Changing a nanobody, one variant at a time, against prefoldin subunit 1

The target is prefoldin subunit 1 from Lipomycetaceae, and the binder is a nanobody. Residues are numbered sequentially along each chain.

Target sequence: MSIPPEALQKVLQEIEMRVMQAQLELTSVRQQMAQKQRDIRLTDLTMKELKDIPPSVGVWEGVGKMFLNVPITAHIARLEKEKSETEDQLAALTKKLNYLETTYKNAKRNIDDILGRSQ

Starting nanobody: QVQLQESGGGLVQAGGSLRLSCAASGQTSSIVLTGWFRQAPGKEREFVALILRSGGVTYYADSVQGRFTISRDNAETTVYLQMNSLKPEDTAVYYCAAPSRGVSLYDSSNQYWGQGTQVTVSS

Backbone model:
Amino acid sequence: MSIPPEALQKVLQEIEMRVMQAQLELTSVRQQMAQKQRDIRLTDLTMKELKDIPPSVGVWEGVGKMFLNVPITAHIARLEKEKSETEDQLAALTKKLNYLETTYKNAKRNIDDILGRSQ
Amino acid sequence: QVQLQESGGGLVQAGGSLRLSCAASGQTSSIVLTGWFRQAPGKEREFVALILRSGGVTYYADSVQGRFTISRDNAETTVYLQMNSLKPEDTAVYYCAAPSRGVSLYDSSNQYWGQGTQVTVSS
Repeated sequence: MSIPPEALQKVLQEIEMRVMQAQLELTSVRQQMAQKQRDIRLTDLTMKELKDIPPSVGVWEGVGKMFLNVPITAHIARLEKEKSETEDQLAALTKKLNYLETTYKNAKRNIDDILGRSQ
Repeated sequence: QVQLQESGGGLVQAGGSLRLSCAASGQTSSIVLTGWFRQAPGKEREFVALILRSGGVTYYADSVQGRFTISRDNAETTVYLQMNSLKPEDTAVYYCAAPSRGVSLYDSSNQYWGQGTQVTVSS
């Protein structure tokens, strides 16, 4: 006696659903990675332009509670921190991408195995 | 050739649990899935559960859904069937089976079978 054909049909339907879900997640992850890469590039350009500002530029002194003067060096340091955080997020997305690509490949292999196309 | 050996059967009270093992040896790289089947006295052998080699996709017969869990070890040579909330109607000889590589599973094909392990559930 062999495995029931209706069981194989239901397994194939589940695998097809997993493939579809993985494709949707892959598209989303790739879009997020592209945005993070653009953010890093823009931050780099901004920091490069700020480093061209002469150090002789005036310094604002805080009077009362309306605002606080911020040195250009502190602003650059904040941008470097923001870049580092974005790079960490990109690394996490890369791990998720690898996981999803492996999931997709495994699902395709299972379809081939069920249909007898694994040689 | 592939050889399959079941183990872990025994006598257990209703509501209890057992874990069956199916150890594979030989040309195990040719195994594309492993299935569990059972045969009660005077009845035909019936499908219980399957697990695919890749990705851990599983499927269960309606009579065991939610009570049985099929799994395999990291080396992918041993497949387990965890049986919980056992009922007297689960009493049967349990077999593991693996179909030959490269043959469509929709077509009838030769399968490798174990010798079986007895599970007896008393009321």

The structures and the changes in binding described here all come from a computer model that judges predicted complexes; nothing was measured in a laboratory.

What happens if the nanobody's first binding loop, CDR1, takes L to F at position 33, while CDR3 takes G to R at position 102? Predicted binding is weaker, so the starting design remains the current lead. Neither the start nor this variant has a pose the model trusts, so there are no contacts to explain the drop. In general terms, the pair adds an aromatic ring in one loop and a positive charge in another.

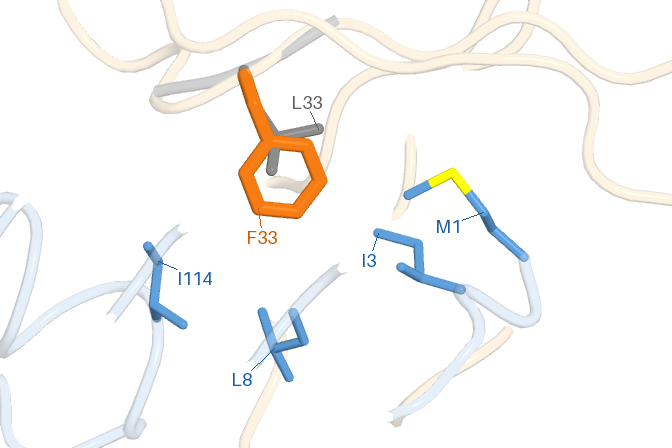
Close-up of L to F at position 33, with the old side chain gray, the new one orange and target residues M1, I3, L8 and I114 blue. Only one of the repeated predictions is pictured each time, with dashes for its possible hydrogen bonds; the description keeps to bonds found in a majority of the models.

Suppose L to F at position 33 is kept, but is now joined by Y to R at position 59, at the end of CDR2. Does the new partner change the result? This variant is predicted to be harmful as well, and the current lead stays. The second substitution trades an aromatic side chain for a charged one, but without a reliable pose on either side the reason stays open.

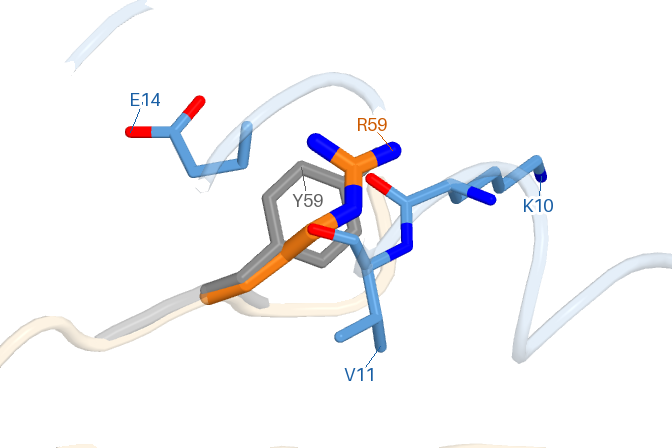
Close-up of Y to R at position 59, with target residues K10, V11 and E14.

How does the starting design respond to L to H at position 52 in CDR2 together with Q to N at position 111 in CDR3? The modelled interaction gets weaker, and the lead is unchanged. Histidine is more polar than leucine, and asparagine is a shorter relative of glutamine. Again, no trustworthy pose shows whether either difference matters.

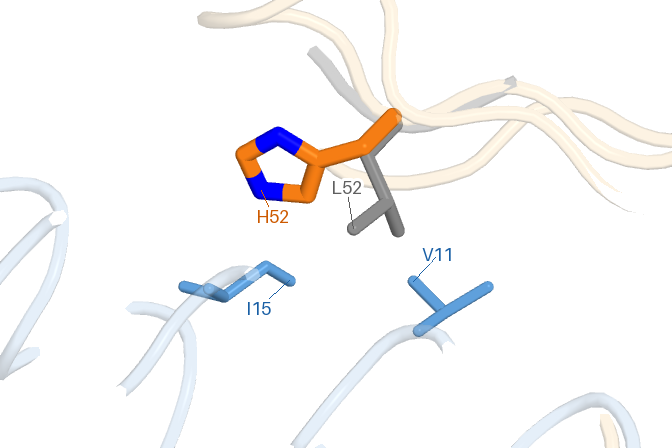
Close-up of L to H at position 52, with target residues V11 and I15.

Next come G to Q at position 55 in CDR2 and P to A at position 99 in CDR3. Would a longer polar side chain and a small plain one suit this target? Predicted binding is stronger, and this variant becomes the current lead. A usable pose now appears: the binder's Q55 rests against the target's N106, and its A99 lightly meets the target's I3. Glutamine and asparagine are both polar, which may make that contact comfortable, but the two substitutions came together and neither can claim the gain.

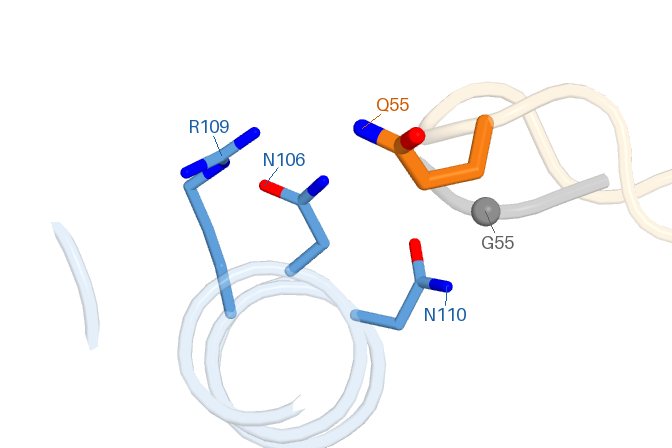
Close-up of G to Q at position 55, with target residues N106, R109 and N110.

In this lead, the binder's G102 forms a main-chain to main-chain hydrogen bond with the target's I114, and its S104 lightly touches L8. What do G to L at position 102 and S to A at position 104 do? Predicted binding is much reduced, and the lead stays as it was. The model no longer settles on a reliable pose, so the earlier contacts cannot be traced into the variant, nor the blame assigned to one substitution.

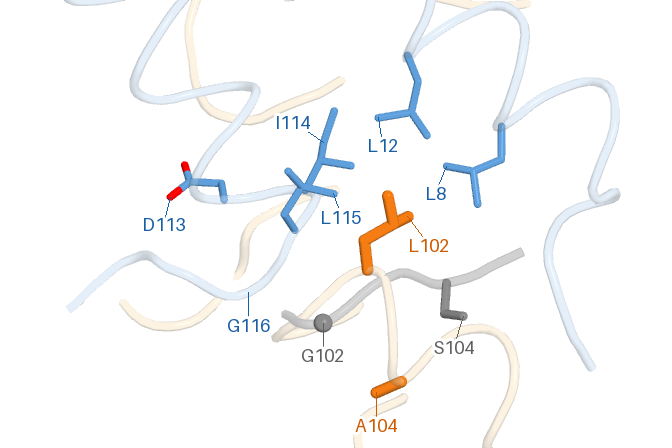
Close-up of G to L at position 102 and S to A at position 104, with target residues L8, L12, D113, I114, L115 and G116.

Now consider returning position 55 from Q to G while changing V to H at position 57, also in CDR2. Is the contact made by Q55 worth more than what a histidine could add? The modelled interface improves greatly, and this variant becomes the current lead. Q55 had lain against the target's N106, which G55 only grazes. V57 had made slight contact with R18 and N110, whereas H57 settles against T103, N106 and A107. Histidine is larger than valine, and both polar and aromatic, which may suit this mixed surface. Nearby, the binder's S54 gives up a hydrogen bond to N110 but now leans on N106 and R109, and its L33 reaches I114. The gain belongs to the pair.

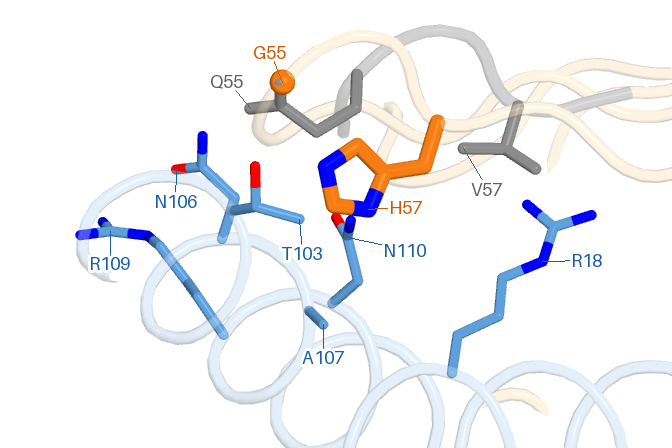
Close-up of V to H at position 57 and Q to G at position 55, with target residues R18, T103, N106, A107, R109 and N110.

What if four positions change at once: V to A at 32 in CDR1, L to M at 52 and R to Y at 53 in CDR2, and L to V at 105 in CDR3? Predicted binding is improved, and the set is carried forward as the current lead. A32 keeps its predecessor's place against the target's D113. M52 stays on N110 but exchanges I15 for I114. R53 had a salt bridge with D113, while Y53 has no steady contact. V105 leaves P5 and Q9, keeps L8, and gains both packing and a main-chain hydrogen bond with I114. The lost salt bridge may be affordable because the binder's R101 still pairs with D113, but the separate effects are unknown.

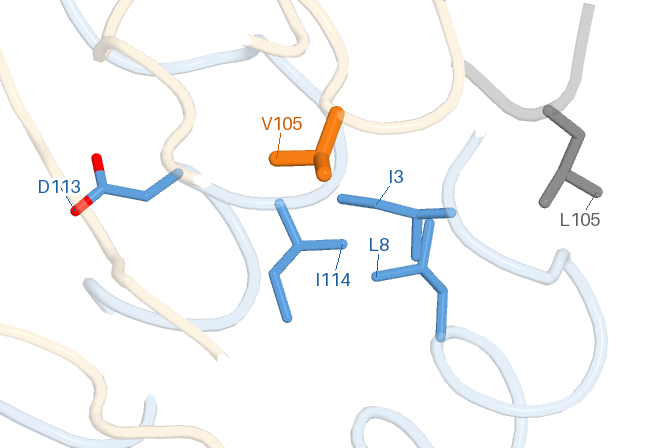
Close-up of L to V at position 105, with target residues I3, L8, D113 and I114.

With H57 now lying against the target's R18, T103, N106 and A107, would another aromatic residue serve? The variant combines H to Y at position 57 with G to Q at position 102. It is predicted to be harmless: binding is about the same, and the lead is retained. Y57 keeps R18 and N106 but lets go of T103 and A107, while Q102 grazes G116 and S118 just as G102 did. Keeping an aromatic ring at position 57 may be enough to hold the essentials, even though R101's salt bridge with D113 disappears.

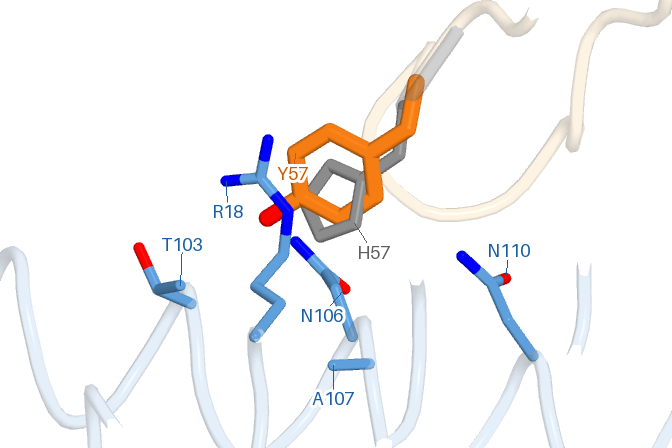
Close-up of H to Y at position 57, with target residues R18, T103, N106, A107 and N110.

Can two glycines of the binder accept very small side chains? Here G becomes S at position 55 and A at position 102. The modelled interaction gets far weaker, and the lead holds. In the lead these glycines only skim the target, G55 at N106 and G102 at G116 and S118. Such light contacts do not explain so large a loss, and the variant has no dependable pose to examine.

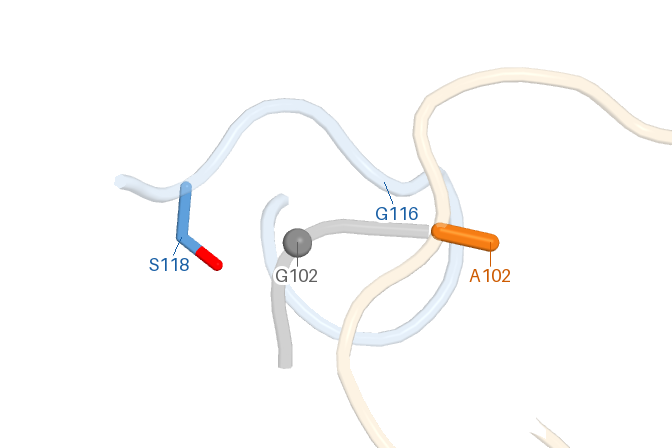
Close-up of G to A at position 102, with target residues G116 and S118.

Does the binder need the hydroxyl of S54, or the full charge of R101? The variant makes S to A at position 54 and R to H at position 101. Predicted binding is essentially unchanged, and the lead stays. A54 still sits against the target's R109, and its main chain still hydrogen-bonds to N110, a bond that never relied on the serine side chain. H101 only brushes D113, losing the salt bridge, but it also removes a positive charge that sat close to R109. Those effects may offset each other.

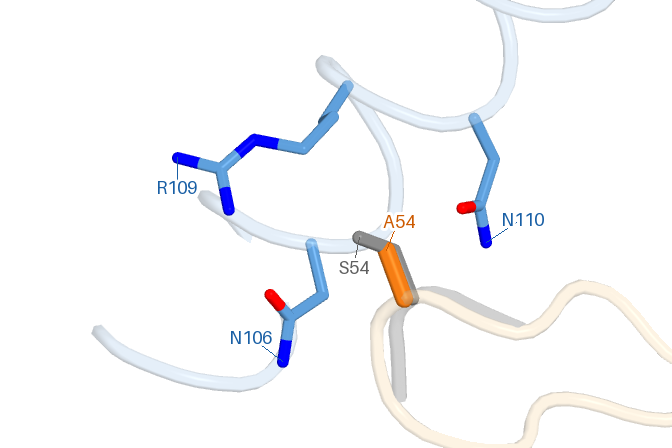
Close-up of S to A at position 54, with target residues N106, R109 and N110.

M52 lies between the target's N110 and I114. What follows when it changes from M to N, alongside H to Y at position 57? The modelled interface deteriorates sharply, and the lead is kept. No reliable pose remains. Since H to Y was tolerated beside a different partner, suspicion falls on the asparagine, which is more polar than methionine and may suit I114 poorly. That is an inference, not an isolated result.

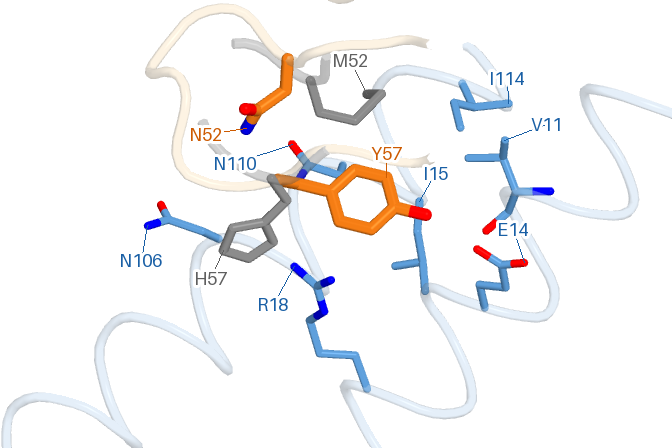
Close-up of H to Y at position 57 and M to N at position 52, with target residues V11, E14, I15, R18, N106, N110 and I114.

How about M to I at position 52, H to V at 57, V to L at 105 and Y to D at 106? This variant is predicted to be very harmful, and it is not carried forward. The nanobody adopts a different pose. I52 keeps I114 but not N110, V57 barely meets N110, and L105 moves to L12, Q13 and L115. Y106 had lain on P5, L8 and L12 and hydrogen-bonded to the main chain of Q9; D106 only grazes Q9. A small charged side chain is a poor stand-in for an aromatic one on that greasy surface, though three other changes accompany it.

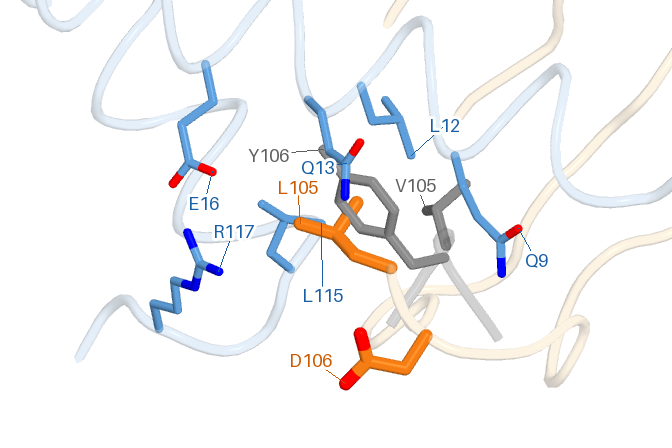
Close-up of V to L at position 105 and Y to D at position 106, with target residues Q9, L12, Q13, E16, L115 and R117.

Could L to I at position 50, R to L at 101, V to I at 105 and Q to R at 111 work together? Predicted binding is much weaker, and the lead remains. The binder moves to another part of the target, where L101 meets R41 and L42, I105 meets D44 and L45, and I50 touches the target's own L50 and I53. In the lead, Q111 lies on S2 and I3 and its side chain hydrogen-bonds to the main chain of I3. R111 instead forms salt bridges with E49 and D52, so its positive charge may favor that acidic stretch.

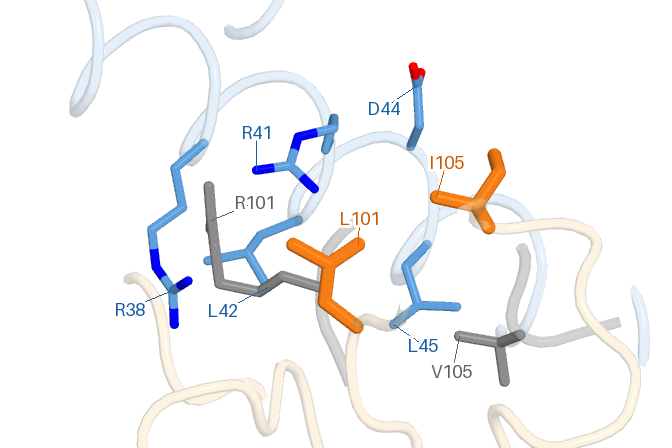
Close-up of V to I at position 105 and R to L at position 101, with target residues R38, R41, L42, D44 and L45.

What becomes of the lead with G to R at position 55, Y to D at 59, G to I at 102 and Y to F at 106? Predicted binding is greatly reduced, and the lead is unaltered. Y59 had covered the target's V11, E14, I15 and R18, but the variant offers no trustworthy pose for comparison. One plausible contributor is that phenylalanine lacks the hydroxyl Y106 needs for its hydrogen bond to Q9. The other changes could matter as much or more.

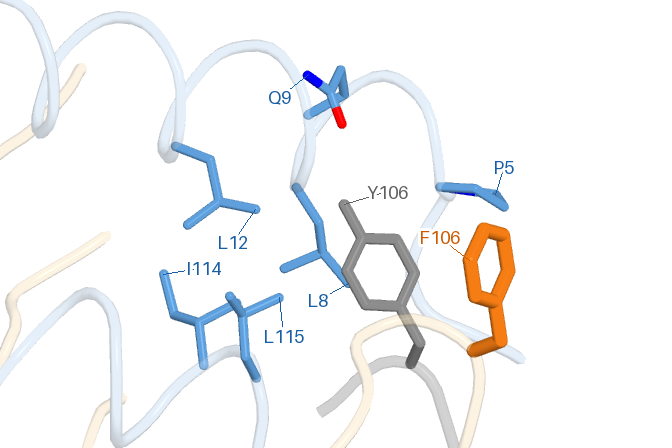
Close-up of Y to F at position 106, with target residues P5, L8, Q9, L12, I114 and L115.

Position 54 accepted alanine, so would it accept proline? This variant pairs S to P at position 54 with G to S at position 55. The modelled interaction becomes far weaker, and the lead stays. P54 has no steady contact, and the main-chain hydrogen bond to N110 is gone; S55 makes its own hydrogen bond to N110. The pose shifts, with A32 moving from D113 to I114 and the binder's F37 leaving I3 and P4. Proline's rigidity may disturb the loop, but S55 could share the blame.

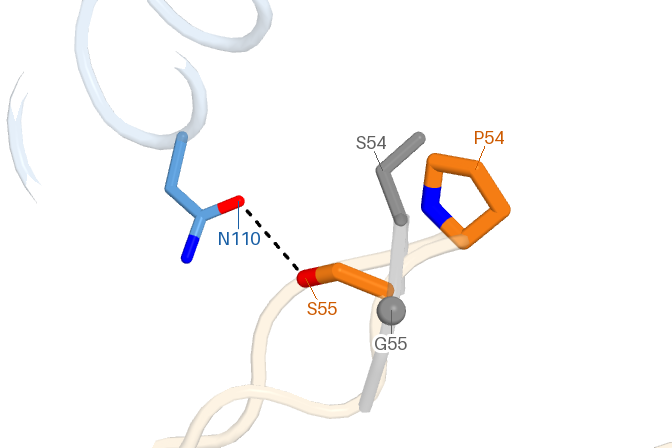
Close-up of S to P at position 54 and G to S at position 55, with target residue N110.

Finally, can position 52 carry a charge? M becomes K there, with R to H at position 101. The modelled interface deteriorates severely, and the lead is not replaced. No reliable pose survives. R to H was harmless beside S to A, so the lysine is the likelier culprit: a positive charge is a doubtful match for I114.

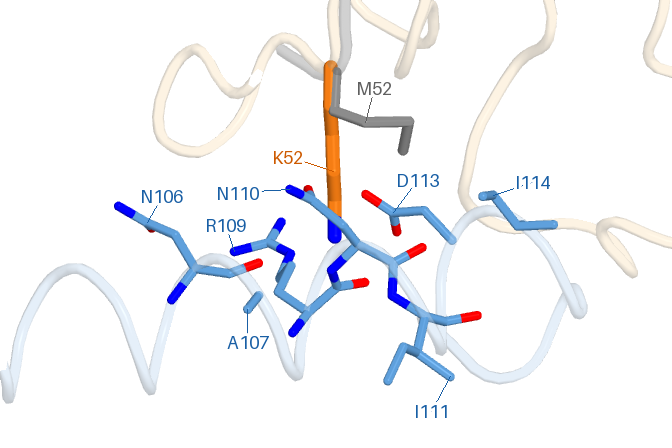
Close-up of M to K at position 52, with target residues N106, A107, R109, N110, I111, D113 and I114.

The best design is therefore the one that gained A32, M52, Y53 and V105, on top of H57 and A99. Its predicted binding is far stronger than the start's, though its modelled interface earns only moderate confidence.

Best nanobody: QVQLQESGGGLVQAGGSLRLSCAASGQTSSIALTGWFRQAPGKEREFVALIMYSGGHTYYADSVQGRFTISRDNAETTVYLQMNSLKPEDTAVYYCAAASRGVSVYDSSNQYWGQGTQVTVSS

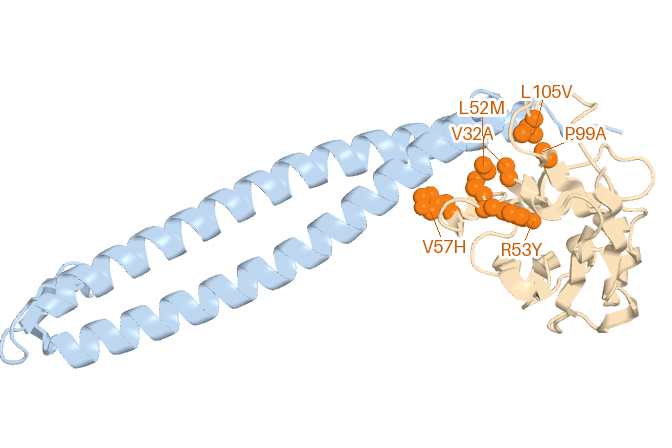
The whole final complex, with the target pale blue, the binder pale orange and the side chains that differ from the start shown as orange spheres.

What does this target want from a binder? The predictions favor a nanobody that covers the start of the target chain and the helices beside it. Aromatic residues do much of this: F37 and W113 cover the first few residues, Y106 covers P5, L8 and L12, and Y59 covers V11 to R18. Both tyrosines are best kept, since every variant that replaced them was predicted to be weaker, always with other changes present. Q111 belongs with them, as a polar side chain that can hydrogen-bond to I3.

At position 52, methionine is the safest choice beside N110 and I114; asparagine and lysine look especially risky. At 105, valine suits L8 and I114, while the larger leucine and isoleucine appeared only in losing combinations. Position 57 favors an aromatic side chain, with histidine or tyrosine acceptable. Position 54 needs its main-chain bond more than its hydroxyl, so alanine is tolerable and proline is suspect. Position 101 can be arginine or histidine, so its salt bridge with D113 seems dispensable.

Keep glycine at 55 and 102 as the cautious choice: glutamine has been tolerated at each, but other replacements came only with losses. Because most of these changes were tested in groups, treat each warning as a lead to test alone, not a settled rule.